# Side chains at the interface of a minibinder and a cupin

The target is a cupin type-2 domain-containing protein, from a family known for its small barrel of β-strands. The site is made of strands and neighbouring loops, where methionines and other nonpolar residues lie alongside histidines and charged groups.

Target sequence: MLINFNEMSARTSPGMNGGTGEMTAKMYMDKKCKIIPCSIHKGGSIGLHTHDTSDDINYVISGIGKAICDGETEELATGVCHVCQKGSGHSIINTGDDDLVLITVVVEQ

The binder is an 80-residue helical miniprotein.

Starting sequence: QAVSEDDTLFDVVLRMLERTLKNMRKRGASAADIRIIEDEIATFRAGEGASEAEQERIVAEFEENDAVSILVFKYNSDMI

This is the structural model for those sequences.
């Protein structure tokens, strides 16, 4: 199966889980997972929230930021993969001047 | 609850919308925002006995609905 995100429209969402700024995303979804190429814009963040049914996998394509996962700070940079496991909570914060560009995969568990 | 192998994308989206509404009510979302999600749920529920092609059309329309998508991202904690 091939998913060509270049042919998909992106959406910009304000107020993500009580976070700051804006995030632009595309989404593939089926019964097992969501695949979400996304950008957290300058000054943006995804607010603190819990994953009740899923693992949340976030691979950093470019930019810099941090994740706060169960109270622990994790530094984000190109090639880092942040994982929030089912039952855990996290926030993701763009700390740079450029977009924080991620590939996010949410896997039902 | 684990996802059943019998679930279609239509069923997954309907469950996601129902969870979004539950969270919106818990967090005190506006009546106007709640109505947007309630109307989308009603559209899906009306399609529960419909053909696969009609259910696929309903999902495609959901995917293009900006107002619904914004609320789902805001209130569904397992979305991202």
């Amino acid at each position: 199966m091939l998913i060509n995100f270049n042919e998909m429209s992106a959406r910009t969402s304000p107020g993500m889980n009580g976070g700051t700024g804006e995030m632009t995303a595309k989404m593939y979804m089926d019964k097992k997972c969501k695949i979400i190429p996304c950008s957290i814009h300058k000054g943006g963040s995804i607010g603190l929230h819990t994953h009740d049914t899923s693992d949340d996998i976030n691979y950093v394509i470019s930019g810099i930021g941090k994740a706060i996962c169960d109270g622990e700070t994790e530094e984000l940079a190109t090639g880092v993969c942040h994982v929030c496991q089912k039952g855990s909570g996290h926030s993701i914060i763009n700390t740079g001047d450029d977009d924080l560009v991620l590939i996010t995969v949410v896997v039902e568990q | 609850q684990a996802v059943s192998e019998d679930d279609t994308l239509f069923d997954v989206v309907l469950r996601m919308l129902e969870r979004t509404l539950k969270n919106m009510r818990k967090r005190g979302a506006s009546a106007a925002d709640i109505r947007i999600i309630e109307d989308e749920i009603a559209t899906f529920r009306a399609g529960e006995g419909a053909s696969e092609a009609e259910q696929e059309r309903i999902v495609a329309e959901f995917e293009e609905n900006d107002a619904v998508s914004i609320l789902v991202f805001k209130y569904n904690s397992d979305m991202i």

All structures and outcomes here are computed, and no experiment backs these judgments of interface quality. Each variant is built on and compared with the baseline, the best design up to that point.

## Helix 4 and the binder's tip

What does I70R do in the binder's helix 4? It scores about level with the baseline and is not kept. Ile70 rests against the target's Pro14, which arginine only grazes, while the binder's Asp78 gains contact with target Thr53. Close packing between position 70 and the proline therefore seems dispensable.

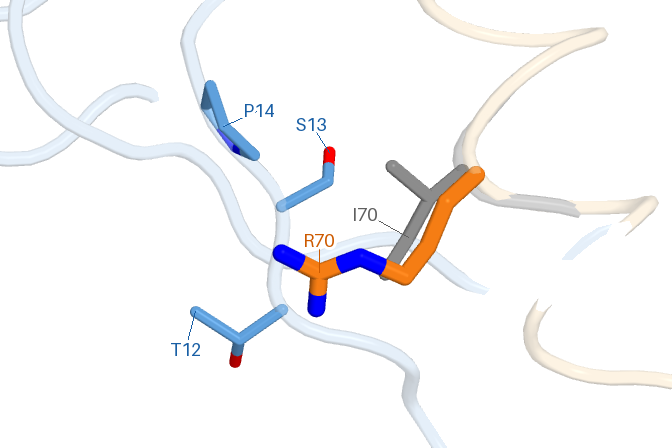
I70R beside target Thr12, Ser13 and Pro14, with the old side chain gray, the new one orange and the target's residues blue. The close-ups each come from a single predicted structure, whose polar contacts are dashed; the description keeps to bonds found in a majority of the models.

What about K74Q, one turn along the helix? Computed binding goes up sharply, and this becomes the baseline. Lys74 only brushes the target's Gly15 and Asn17. Gln74 packs against target Pro14, and its backbone hydrogen-bonds to the backbone of Asn17. A shorter, neutral side chain may let the helix settle against this target loop.

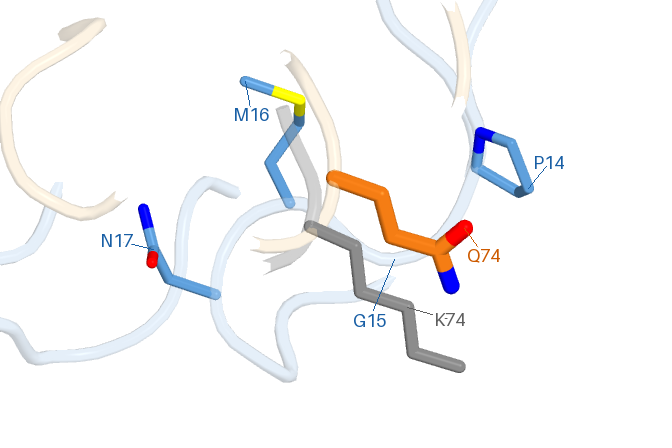
K74Q with target Pro14, Gly15, Met16 and Asn17.

How does arginine compare at that position, in Q74R? It scores below the baseline. The backbone bond to target Asn17 survives, but the packing on Pro14 goes, and the binder's Arg27 loses its contact with Asn17. Like lysine, arginine is long and positively charged, and neither appears to fit as glutamine does.

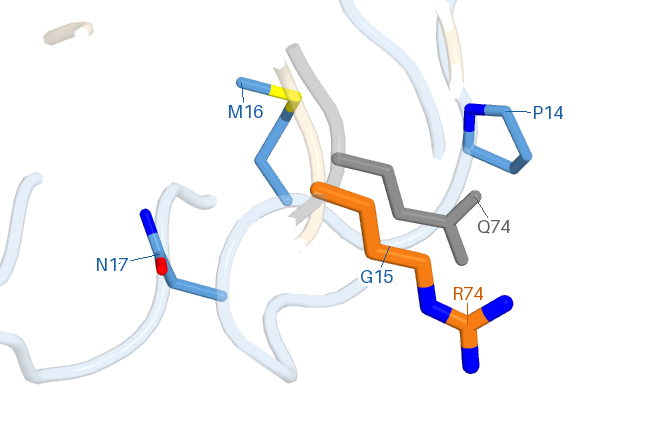
Q74R with target residues Pro14 through Asn17.

What follows from enlarging the neighbouring ring in helix 4 with F73W? The variant is predicted to bind worse, so Phe73 stays. Both rings touch the target's Met16, Met23, Ala25, Met27 and Ile36, so the contacts do not explain the drop. Tryptophan may simply be too bulky for this nonpolar patch.

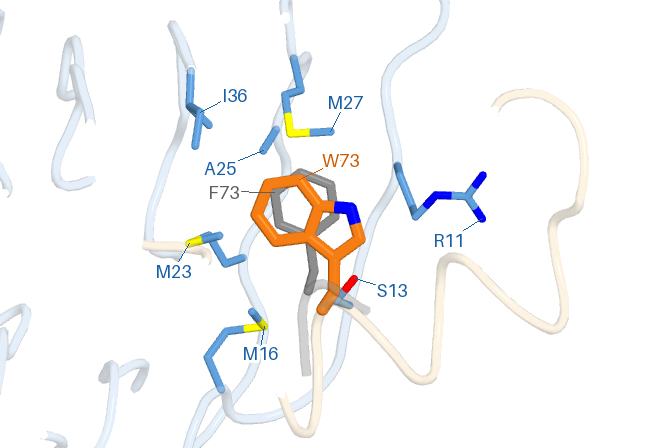
F73W among target Met16, Met23, Ala25, Met27 and Ile36.

And if the binder's C-terminal residue takes a charged side chain, in I80K? Computed binding goes down steeply, and the mutation is dropped. Ile80 nestles against the target's Met23, Ile46 and Thr104, while its backbone hydrogen-bonds to His49, His51 and His90. The lysine variant cannot be placed reliably on the target, so its contacts are unknown. The cost of burying a charge in a largely nonpolar pocket is a plausible cause.

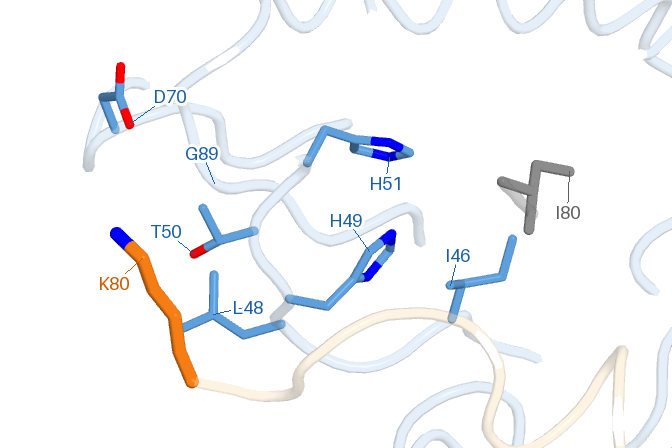
I80K, laid onto the baseline's pose, near target Ile46, His49, Thr50 and His51.

How does an aromatic ring fare in helix 4 with Q74Y? It scores below the baseline. Tyr74 keeps glutamine's contacts with target Pro14 and Asn17 and also reaches Gly15 and Gly18, while the binder's Asp78 loses a hydrogen bond to target Ser54. The ring touches more of the loop, but accommodating it may shift the binder elsewhere.

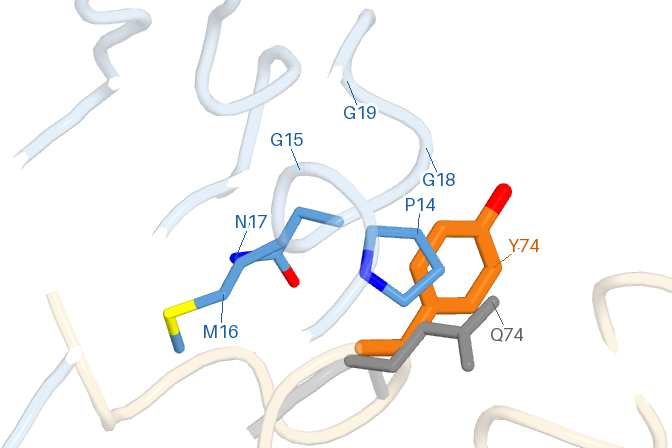
Q74Y along target residues Pro14 through Gly19.

## Helix 3, helix 4 and the terminal loops

What does a charge reversal in helix 3, E63K, bring? The variant is predicted to bind better, and Lys63 is carried forward. Either residue hydrogen-bonds through its backbone to the target's Arg11. Since that contact is unchanged, the source of the gain is unclear.

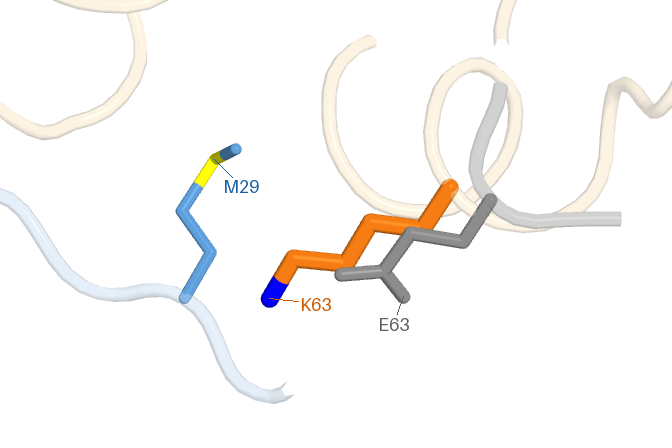
E63K with target Met29.

What happens with Q1Y/Q74N, which alters the N-terminus and shortens a helix 4 side chain? The pair scores far below the baseline. The binder's Gln1 only grazes target Thr53, and Tyr1 finds no lasting partner. Asn74 hydrogen-bonds to the backbone of target Asn17 but lacks the backbone-to-backbone bond and the Pro14 packing, and the binder's Phe73 leaves target Ile36. Asparagine may be too short, although the effects of the two mutations cannot be separated.

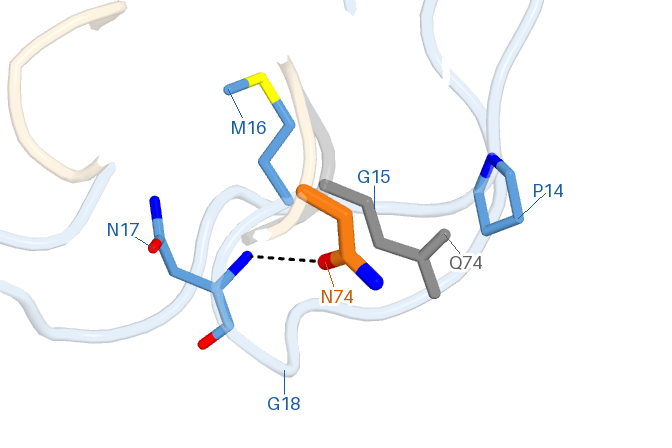
Q74N with target residues Pro14 through Gly18.

How does S77P, in the loop after helix 4, compare? Computed binding goes up, and Pro77 joins the baseline. Ser77 touches target His49 and hydrogen-bonds to the backbone of Thr50. Proline stays against His49 and trades the Thr50 bond for one from its own backbone to His49.

Elsewhere, binder Val13 replaces Phe62 against target Met29, binder Ser69 loses its hydrogen bond to target Arg11, and binder Asp78 stops packing on target His51. Proline restricts the backbone, which may hold the tail in a shape suited to this histidine-bearing strand.

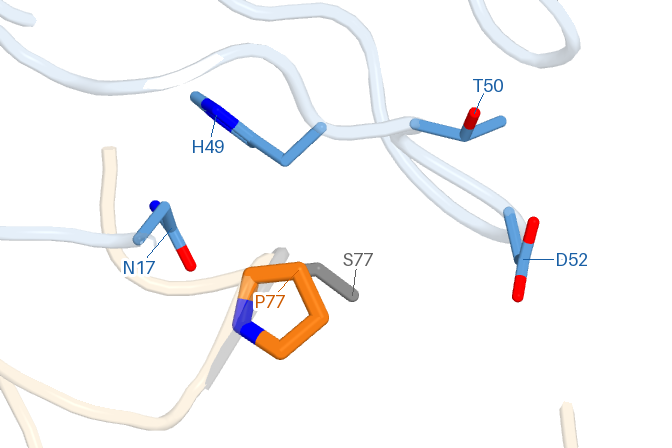
S77P near target Asn17, His49, Thr50 and Asp52.

What comes of adding acids to helix 4 and the tail with S69E/M79E? This variant is predicted to bind far worse and is set aside. Glu69 touches target Arg11 as serine does. Glu79 forms a salt bridge with target Lys34 but gives up methionine's packing on Met27. The binder's Phe73 and Ile80 gain contact with target Met16, while its Ile70 leaves target Ser13 and its Val13 leaves target Met29. The new charge pair apparently cannot repay those losses, though either mutation could be responsible.

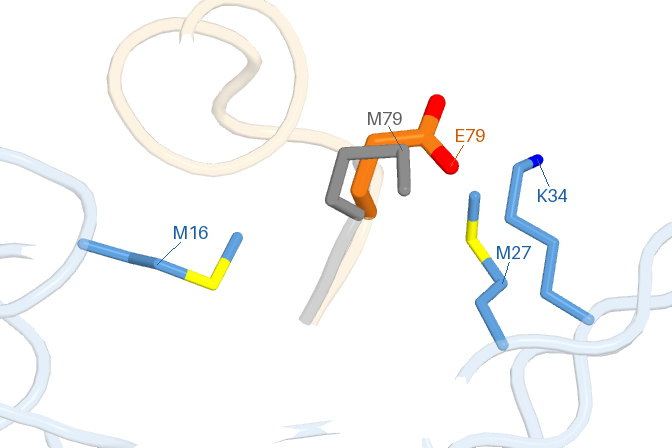
M79E with target Met16, Met27 and Lys34.

What about F73M/D78Q, again in helix 4 and the tail? It scores above the baseline, and both mutations are kept. Met73 lies against target Ser13 and Met23, giving up the ring's contacts with Ala25, Met27 and Ile36. Asp78 only skims the target in the baseline, whereas Gln78 packs against target Asp52 and hydrogen-bonds to the backbones of Thr50 and Asp52.

The binder's Ser69 also regains its bond to target Arg11, and its Ile80 loses one to target His90. A flexible methionine may fit more easily, and a neutral amide avoids repelling Asp52, but the gain can be credited only to the pair.

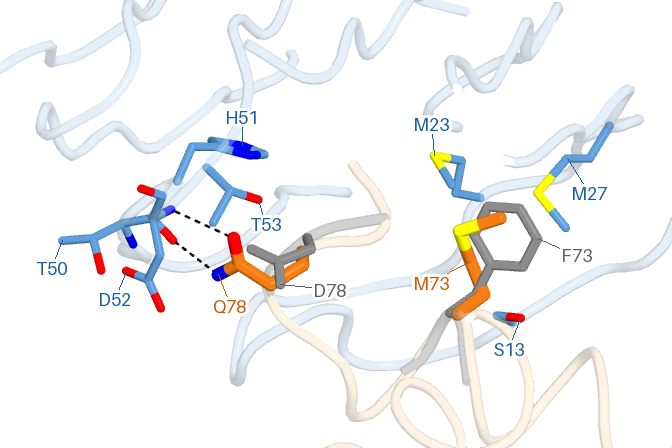
F73M/D78Q with target Ser13, Met23, Met27 and Thr50 through Thr53.

Where does S69A/Q78E land, trimming a helix 4 side chain and charging the tail? Computed binding holds about steady, and the baseline stands. Ala69 still touches target Arg11 but has no hydroxyl to bond with it. Glu78 hydrogen-bonds along target Asp52, Thr53 and Ser54, at the price of bringing its negative charge close to Asp52. The binder's Met73 also reaches target Ile36. These gains and losses may cancel.

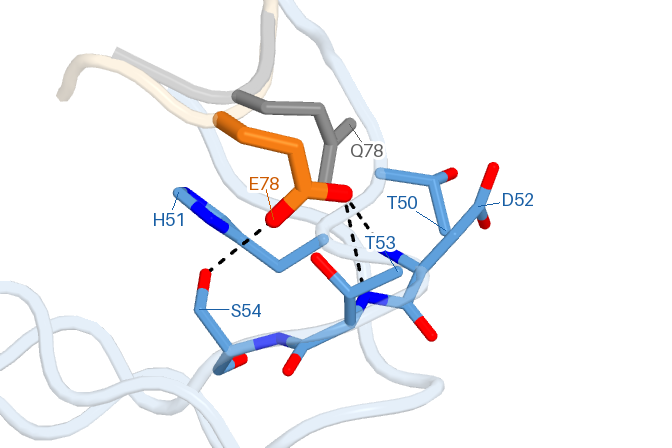
Q78E along target residues Thr50 through Ser54.

## The N-terminal loop and the polar contacts

What does a large ring do in the N-terminal loop, with S4W? It scores below the baseline. Ser4 lightly touches target Lys31. Trp4 leans on target Lys32 instead, and the binder's Val3 loses its packing against target Glu108. The ring may gain its contact by displacing its neighbour.

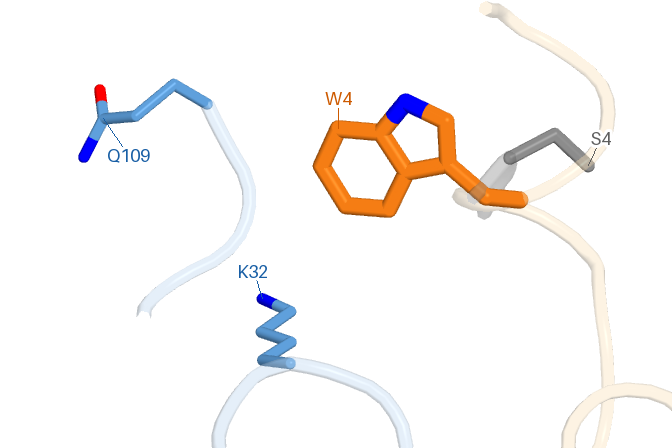
S4W with target Lys32 and Gln109.

How does Q74Y fare now that it sits beside the binder's Met73? It is predicted to bind far worse than this baseline. Tyrosine again adds target Gly15 and Gly18 to glutamine's contacts, and the binder's Met73 and Ile80 pick up target Met16. However, binder Arg27 loses its hydrogen bond to the Gly15 backbone, and binder Ile70 loses its bond and packing with target Ser13. In both settings, the ring seems to disturb contacts beyond its own.

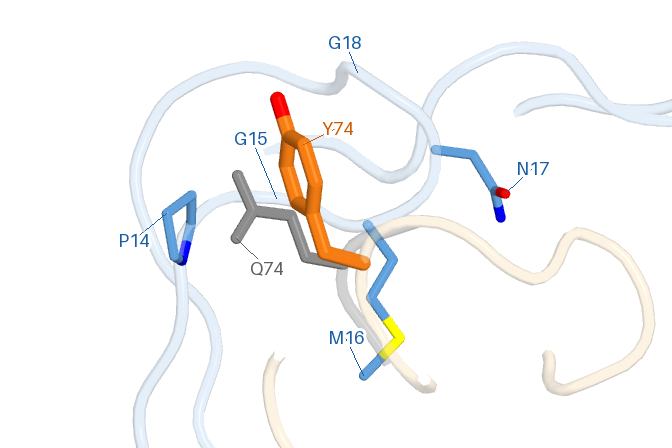
Q74Y with target residues Pro14 through Gly18.

What happens when D66K reverses a charge in helix 4? The variant scores about the same as the baseline, and Asp66 stays. Its salt bridge with target Arg11 gives way to simple packing by lysine, while the binder's Lys63 loses its backbone bond to Arg11 and its Ser69 stops packing there. This suggests that these contacts contribute little overall, perhaps because water competes for the polar groups.

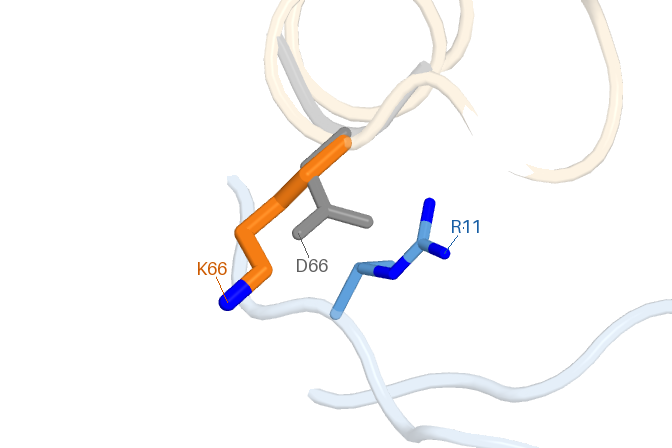
D66K beside target Arg11.

What of R27K/Q74G, in helices 1 and 4? Computed binding goes down a long way. The binder's Arg27 bonds to the backbone of target Gly15 and rests on Asn17, whereas Lys27 merely skims that loop. Gly74 loses both the packing on target Pro14 and the backbone bond to Asn17. Nearby, binder Ile70 loses its bond to target Ser13, and binder Met73 moves from target Ser13 and Met23 to Met16. Glycine may loosen the helix, though the lysine could share the blame.

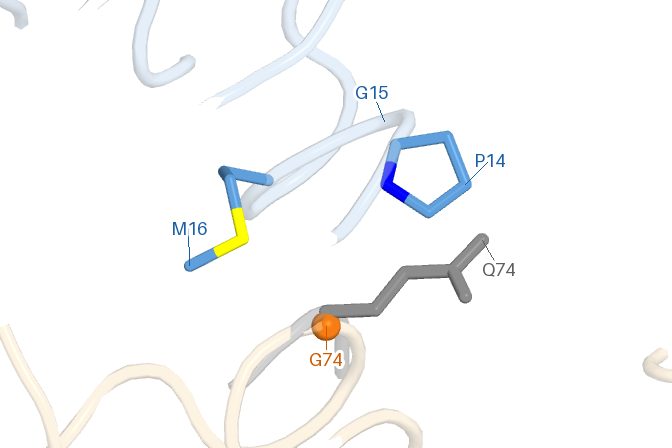
Q74G with target Pro14, Gly15 and Met16.

How does K63V/M79Q, in helix 3 and the tail, compare? It scores far below the baseline. Val63 preserves the backbone bond to target Arg11. Gln79 touches and hydrogen-bonds to target Lys34 but loses Met27, as Glu79 does. That shared loss suggests a need for nonpolar packing at position 79, although neither variant changes it alone.

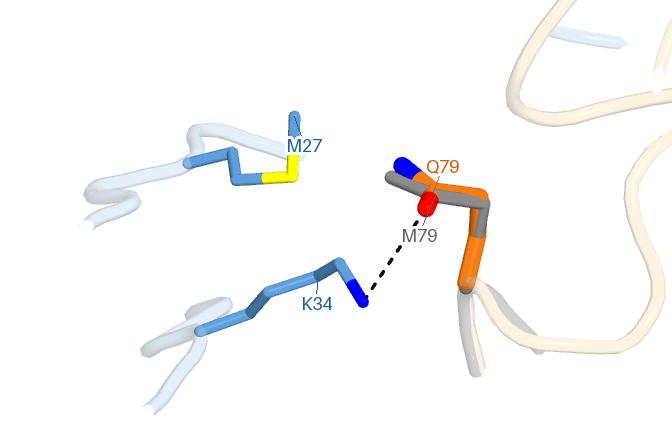
M79Q with target Met27 and Lys34.

## The whole interface

The best design carries E63K/F73M/K74Q/S77P/D78Q. It scores far above the start, and its interface is predicted with confidence.

Final sequence: QAVSEDDTLFDVVLRMLERTLKNMRKRGASAADIRIIEDEIATFRAGEGASEAEQERIVAEFKENDAVSILVMQYNPQMI

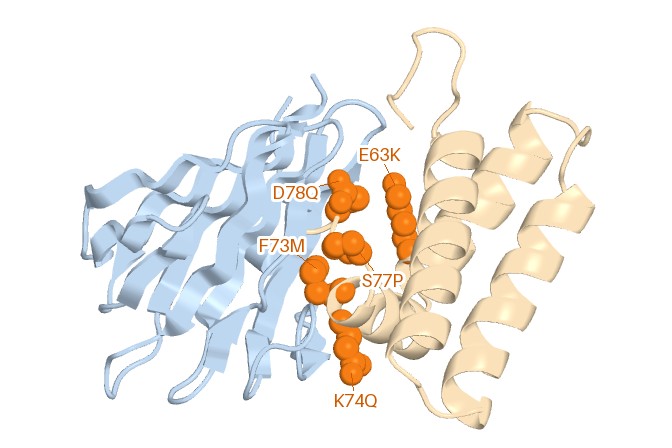
The final complex, with the target pale blue, the binder pale orange and the side chains that differ from the start as orange spheres.

So what does this target want from a binder? The predictions favor an interface carried by helix 4 and the C-terminal tail. Their clearest preference is glutamine at binder position 74, neutral and of moderate length, lying against target Pro14 with its backbone bonded to Asn17. In the tail, they favor proline at 77 beside target His49, nonpolar isoleucine at 80 and probably methionine at 79 against target Met27. Methionine at 73 and glutamine at 78 are favored as a pair, and lysine is preferred to glutamate at 63 for reasons the contacts do not reveal.

Binder positions 66 and 70 tolerate the positive residues tried there. The predictions argue against tryptophan at 4 or 73, tyrosine or long positive side chains at 74, and lysine at 80. Less certainly, they also disfavor shortening residue 74 or trading the nonpolar packing at 79 for a polar bond.